The target is a cupin from an Alphaproteobacteria bacterium.

Target sequence: MTEQEFRDLASRDGFAEPALVEWGAGLINEEHTHDFTARIYVLSGELKIVCADRTSICQVGDHDALDAGTPHTEYVGTEGVAFLAARKSG

Starting antibody Fv, numbered sequentially along each chain: VH: QVQLVQSGAEVRKPGASVTVSCKTSGYTFTKDYTVWVRQAPGQGLEWMGVIADDVDYPYFAQKFKGRVTLTRDTSTSTVFMELSSLRSDDTAIYYCARRTRFPGKEPGQSGIAFWGQGTLVTVSS VL: DIVMTQSPLSLPVTPGEAASISCRSSQSLLNDWVPSQVDWYLQKPGQSPQLLIYLVSNRATGVPHRFSGSGSGTEFTLKISRVEAEDVGVYYCMQRHSGLTFGQGTKVEIK

All structures and binding effects described here are computed predictions, not measurements.

Trial 1 makes light-chain H97Y+L100F in CDR-L3, where His97 grazes target Leu27 and Leu100 has no consistent contact. The variant ranks lower than the starting design, which remains the incumbent. It cannot be placed confidently on the target, so the contacts offer no explanation.

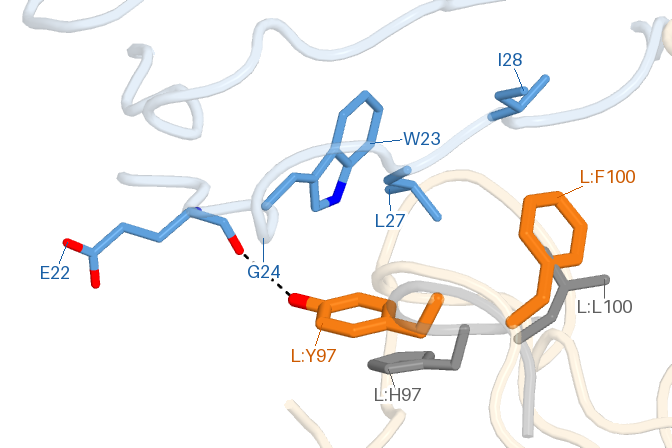
Light-chain H97Y+L100F near target Trp23, Gly24, Leu27 and Ile28, with old side chains gray, new ones orange and target residues blue. Here and below, any dashes link polar atoms that lie close in one sampled model; some don't hold up in repeat predictions, and the text doesn't count them.

Trial 2 combines heavy-chain Y57F with light-chain N31Q+H97Y. Tyr57, in CDR-H2, hydrogen-bonds to target Glu46 and rests against Gly77. Asn31, in CDR-L1, brushes target Trp23, Leu27 and Asn29, and His97 brushes Leu27. Predicted affinity is lower, and the incumbent stays. No reliable binding pose emerges, and the mutations' individual effects cannot be separated.

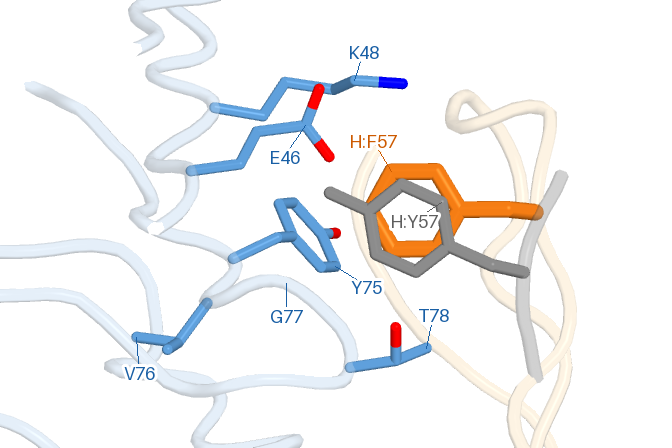
Heavy-chain Y57F with target Glu46, Tyr75, Val76 and Gly77.

Trial 3 pairs heavy-chain Y57F with light-chain Q37K. Tyr57 contacts target Glu46 and Gly77, while Gln37, in CDR-L1, hydrogen-bonds to target Asn29 and the Ile28 backbone. The pair is expected to enhance affinity and joins the incumbent. Phe57 settles against target Gly26, Ile28 and Tyr75. Lys37 keeps the backbone bond, lies along target Leu27 and Asn29, and forms a salt bridge with Glu30, which loses its polar bonds to heavy-chain Arg99 and Ser110. A ring free to shift onto a nonpolar patch and a positive charge beside an acidic loop could each contribute.

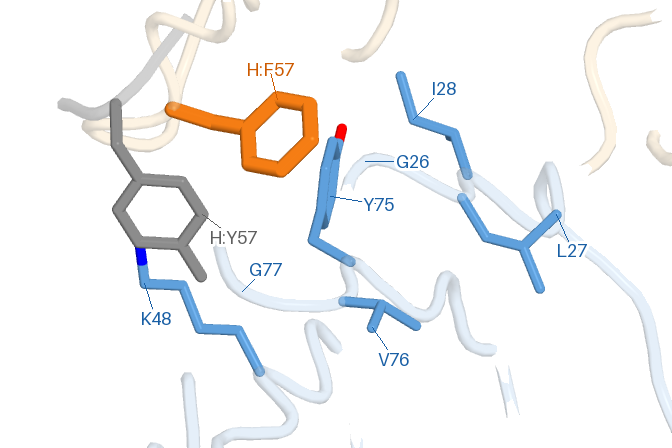
Heavy-chain Y57F with target Gly26, Ile28, Tyr75 and Gly77.

Trial 4 tests heavy-chain R99G with light-chain K37G. Arg99, in CDR-H3, lies against target Glu30, and Lys37 spans Leu27 to Glu30. The variant is expected to be a much weaker binder and is dropped. Its pose is uncertain, but glycine removes both reach and positive charge, probably leaving target Glu30 poorly partnered.

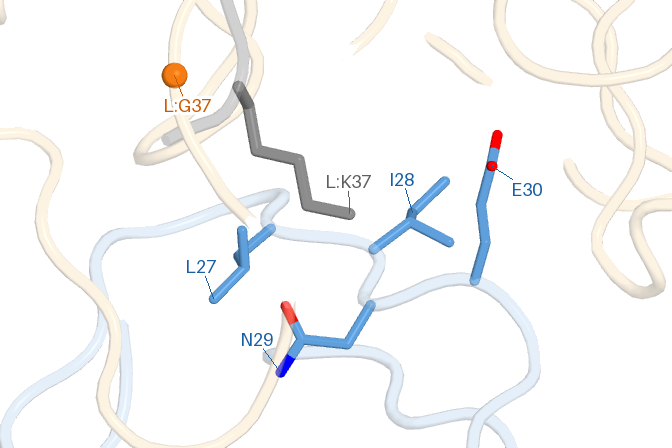
Light-chain K37G with target Leu27, Ile28, Asn29 and Glu30.

Trial 5 makes heavy-chain V50T+A52G in CDR-H2. Val50 just reaches target Ile28, and Ala52 sits against target Tyr75. This design ranks far lower, leaving the incumbent in place. With no dependable pose, one can only infer that adding a hydroxyl and removing a methyl erode a snug hydrophobic contact.

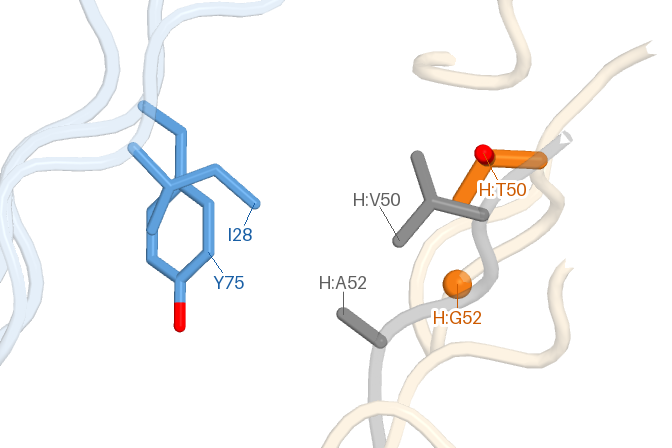
Heavy-chain V50T+A52G with target Ile28 and Tyr75.

Trial 6 introduces light-chain W33K+K37W. Trp33, in CDR-L1, nestles among target Trp23, His34, Phe36, Phe83, Ala85 and Arg87, while Lys37 pairs with Glu30. The exchange is predicted to destabilize the complex severely and is not kept. No clear pose results. The chemistry seems mismatched at both sites, with a cation facing a largely nonpolar pocket containing an arginine, and a bulky neutral ring facing a carboxylate.

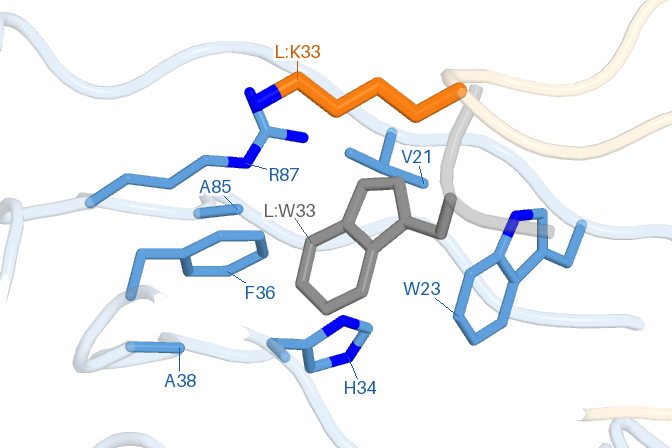
Light-chain W33K, laid onto the incumbent's pose, with target Trp23, Phe36, Ala85 and Arg87.

Trial 7 joins heavy-chain P107E to light-chain K37R+R96Q. Pro107, in CDR-H3, leans on target Glu31, and both Lys37 and Arg96 form salt bridges with target Glu30. Predicted affinity is much lower, so the incumbent stands. The binding mode is unresolved. Adding an acid and removing a base plausibly disfavors this acidic loop, and the conservative K37R cannot be judged separately.

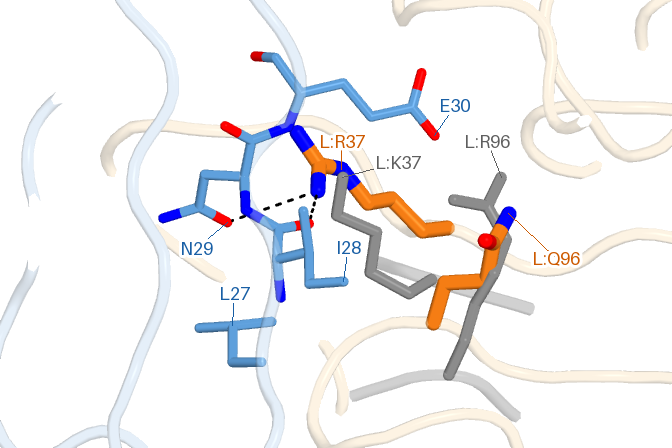
Light-chain K37R+R96Q with target Leu27, Ile28, Asn29 and Glu30.

Trial 8 makes heavy-chain Y33A+S110P. Tyr33, in CDR-H1, covers target Ile28 and Glu30 and hydrogen-bonds to the latter. Ser110, in CDR-H3, has no lasting contact in the incumbent. The mutations are expected to reduce affinity sharply and are discarded. No trustworthy pose is found. Alanine offers neither ring nor hydroxyl, and proline may also distort CDR-H3.

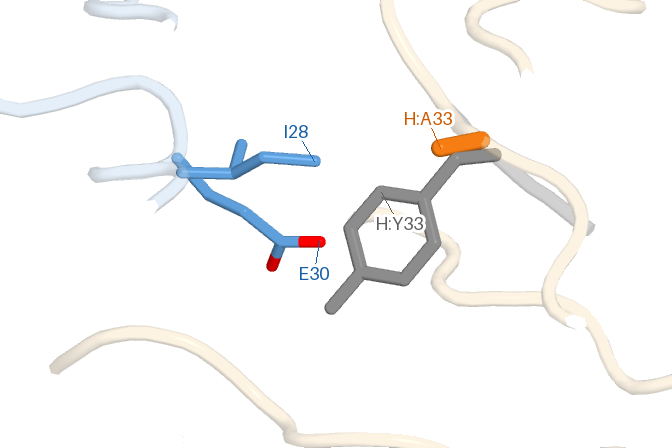
Heavy-chain Y33A with target Ile28 and Glu30.

Trial 9 combines heavy-chain D54S+F57Y with light-chain N31L. Asp54 makes no regular contact, Phe57 rests on target Gly26, Ile28 and Tyr75, and Asn31 now hydrogen-bonds to target Asn29. The variant ranks far below the incumbent and is set aside. Its placement is unreliable. Leucine cannot supply the side-chain hydrogen bond, and the restored hydroxyl may fit poorly where Phe57 sits.

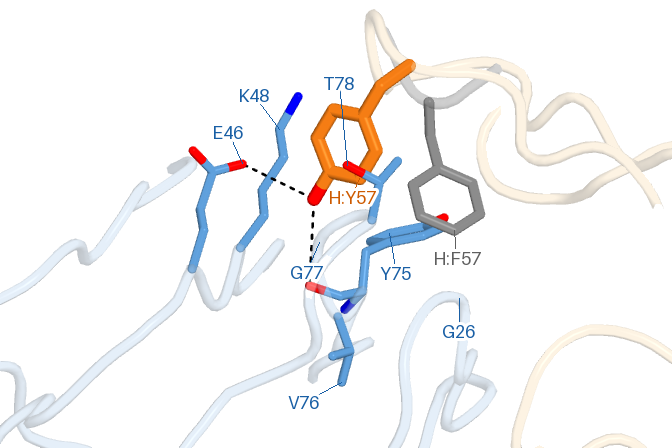
Heavy-chain F57Y with target Gly26, Glu46, Tyr75 and Gly77.

Trial 10 makes light-chain H97Y alone. His97 only skims target Gly24 and Leu27. The variant is expected to be a much stronger binder and becomes the incumbent. Tyr97 lies against target Trp23, Gly24 and Leu27 and hydrogen-bonds to the backbone of Glu22 and Gly24. Nearby, light-chain Val34 gains contact with target Trp23 and Leu27, while light-chain Asn31 loses its bond to Asn29. The longer side chain probably fills space that histidine leaves open and brings a hydroxyl within reach of the backbone. Since trials 1 and 2 also contained H97Y, its benefit apparently depends on the accompanying residues.

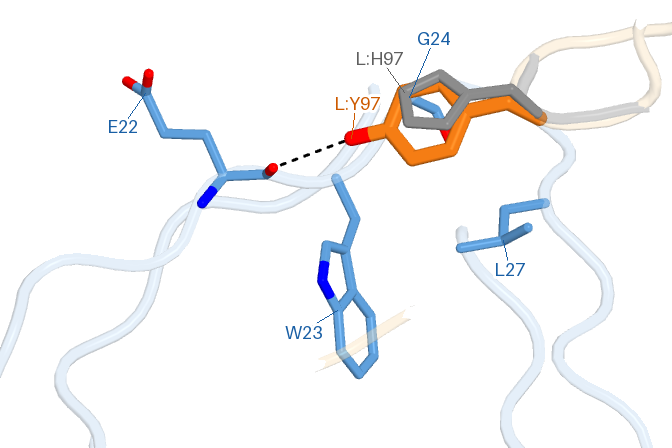
Light-chain H97Y with target Glu22, Trp23, Gly24 and Leu27.

Trial 11 pairs heavy-chain F57Y with light-chain Y97H. Phe57 currently touches target Tyr75 and Val76, and Tyr97 engages Glu22 to Gly24 and Leu27. Predicted affinity is far lower, and the incumbent is retained. Undoing the previous gain likely explains part of this. The variant also lacks a credible pose, whereas the trial 3 design, differing only by having Phe57, has one. That suggests phenylalanine matters when light-chain Lys37 is present.

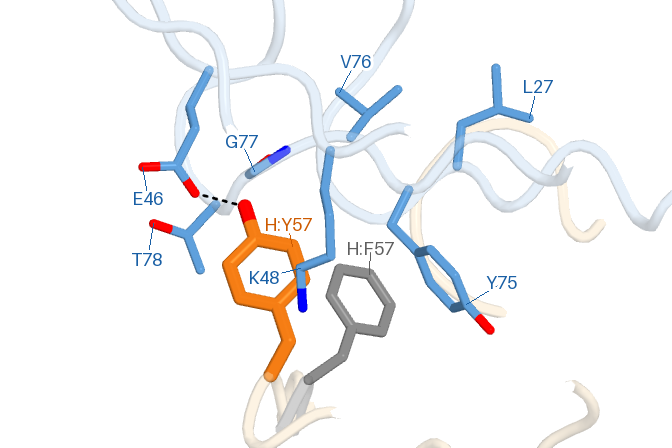
Heavy-chain F57Y with target Glu46, Tyr75, Val76 and Gly77.

Trial 12 tests heavy-chain V55I+F57Y with light-chain R96G. Val55 sits against target Lys48 and Tyr75, Phe57 against Tyr75 and Val76, and Arg96 pairs with Glu30. The set is predicted to destabilize the complex greatly and is not carried forward. No pose is well supported. Losing the salt bridge is a likely cost, though the extra bulk around target Tyr75 could also matter.

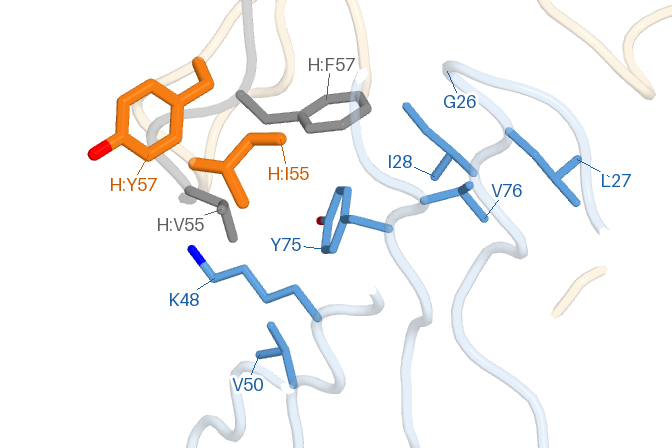
Heavy-chain V55I+F57Y with target Lys48, Tyr75 and Val76.

Trial 13 makes light-chain D32E+L100F. Neither Asp32, in CDR-L1, nor Leu100, in CDR-L3, touches the target consistently. The variant ranks higher and takes over as incumbent. Glu32 just reaches target Arg87, and Phe100 grazes target Ile28. Meanwhile, heavy-chain Lys31 loses a salt bridge with target Glu31, and light-chain Gly99 loses a backbone bond to target Ala25. The longer acid and larger ring suit their neighbors, but such faint contacts do not really explain the gain.

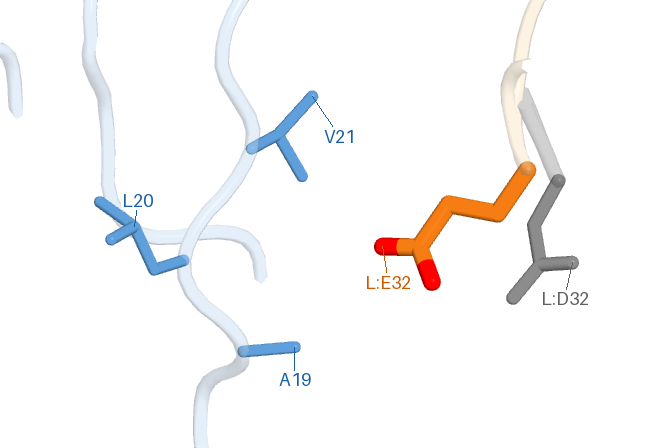
Light-chain D32E with target Ala19, Leu20 and Val21.

Trial 14 combines heavy-chain Y33M+V55A with light-chain V34A. Tyr33 engages target Ile28 and Glu30, Val55 touches Tyr75, and Val34 lies against Trp23, Leu27 and Asn29. A large reduction in affinity is expected, so the incumbent is unchanged. The pose is indeterminate. Methionine cannot replace the tyrosine's hydrogen bond, and the alanines probably leave gaps against the target's strands.

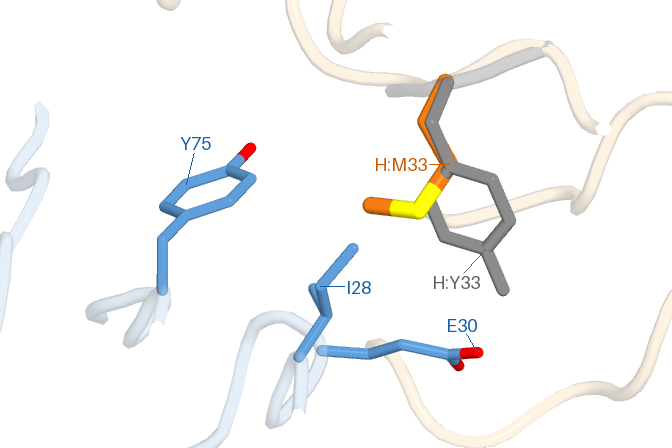
Heavy-chain Y33M with target Ile28, Glu30 and Tyr75.

Trial 15 joins heavy-chain K31N+S110Y to light-chain N31Q. Lys31, in CDR-H1, lightly contacts target Val50, Cys51 and Ala52. Ser110 has no stable contact, and light-chain Asn31 brushes target Glu22 and Trp23. Predicted affinity is higher, and all three mutations are kept. Heavy-chain Asn31 hydrogen-bonds to target Glu31 and Thr73, whereas Tyr110 makes no persistent contact and light-chain Gln31 only grazes Glu22. Heavy-chain Gln109 gains hydrogen bonds to target Asn29 and the Glu30 backbone, although heavy-chain Gly108 loses its backbone bond to Glu31 and light-chain Trp33 leaves Trp23. The short amide may fit better than lysine, and Tyr110 may reposition CDR-H3, but neither effect is isolated.

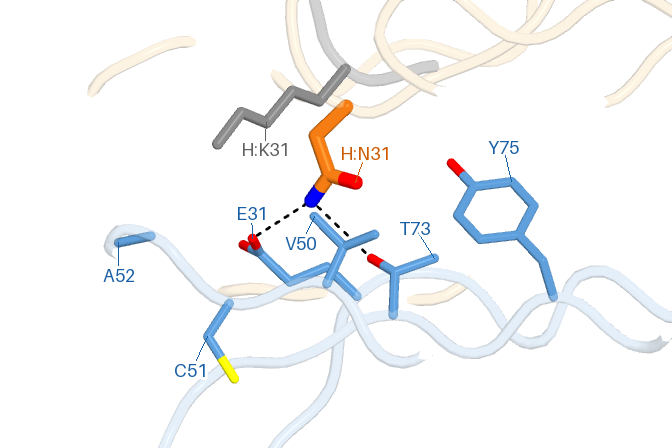
Heavy-chain K31N with target Glu31, Val50, Thr73 and Tyr75.

The best design overall comes from trial 15 and carries heavy-chain K31N+Y57F+S110Y and light-chain N31Q+D32E+Q37K+H97Y+L100F. It ranks far higher than the starting design, and its interface is predicted with confidence.

Final sequence: VH: QVQLVQSGAEVRKPGASVTVSCKTSGYTFTNDYTVWVRQAPGQGLEWMGVIADDVDFPYFAQKFKGRVTLTRDTSTSTVFMELSSLRSDDTAIYYCARRTRFPGKEPGQYGIAFWGQGTLVTVSS VL: DIVMTQSPLSLPVTPGEAASISCRSSQSLLQEWVPSKVDWYLQKPGQSPQLLIYLVSNRATGVPHRFSGSGSGTEFTLKISRVEAEDVGVYYCMQRYSGFTFGQGTKVEIK

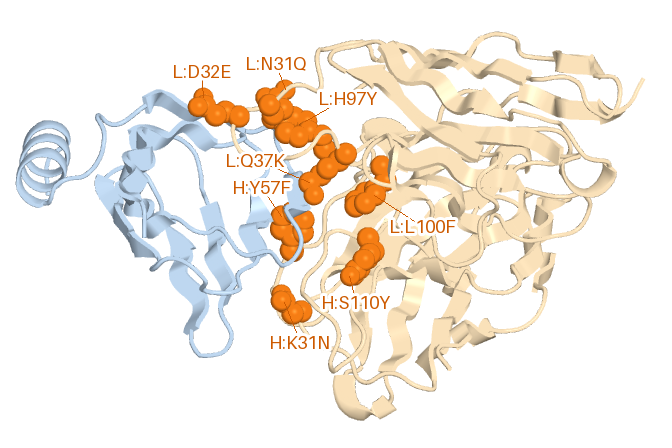
The whole final complex, with the target pale blue, the binder pale orange and side chains that differ from the start as orange spheres.

The predictions favor positive charge and hydrogen-bond donors around the target's acidic loop. Target Glu30 is met by light-chain Lys37 and Arg96 and heavy-chain Tyr33 and Arg99. Target Glu31 is met by heavy-chain Arg101, Asn31 and Pro107, and heavy-chain Gln109 adds hydrogen bonds beside them.

Along the target's strands, the predictions favor aromatic and other nonpolar side chains. Light-chain Tyr97, the only substitution tested alone, covers target Trp23, Gly24 and Leu27 while bonding to the backbone. Light-chain Val34 shares that patch, and light-chain Trp33 covers target Val21, Ala85 and Arg87. Heavy-chain Phe57 rests on target Gly26, Ile28 and Tyr75, with heavy-chain Ala52 and Val55 also against Tyr75.

The predictions disfavor variants that strip positive charge from around target Glu30, add an acid near Glu31, shrink the nonpolar contacts, replace heavy-chain Tyr33 or light-chain Trp33, or restore heavy-chain Tyr57. These warnings all rest on combined mutations, and context matters: every mutation from trials 1 and 2, both of which rank lower, appears in the best design.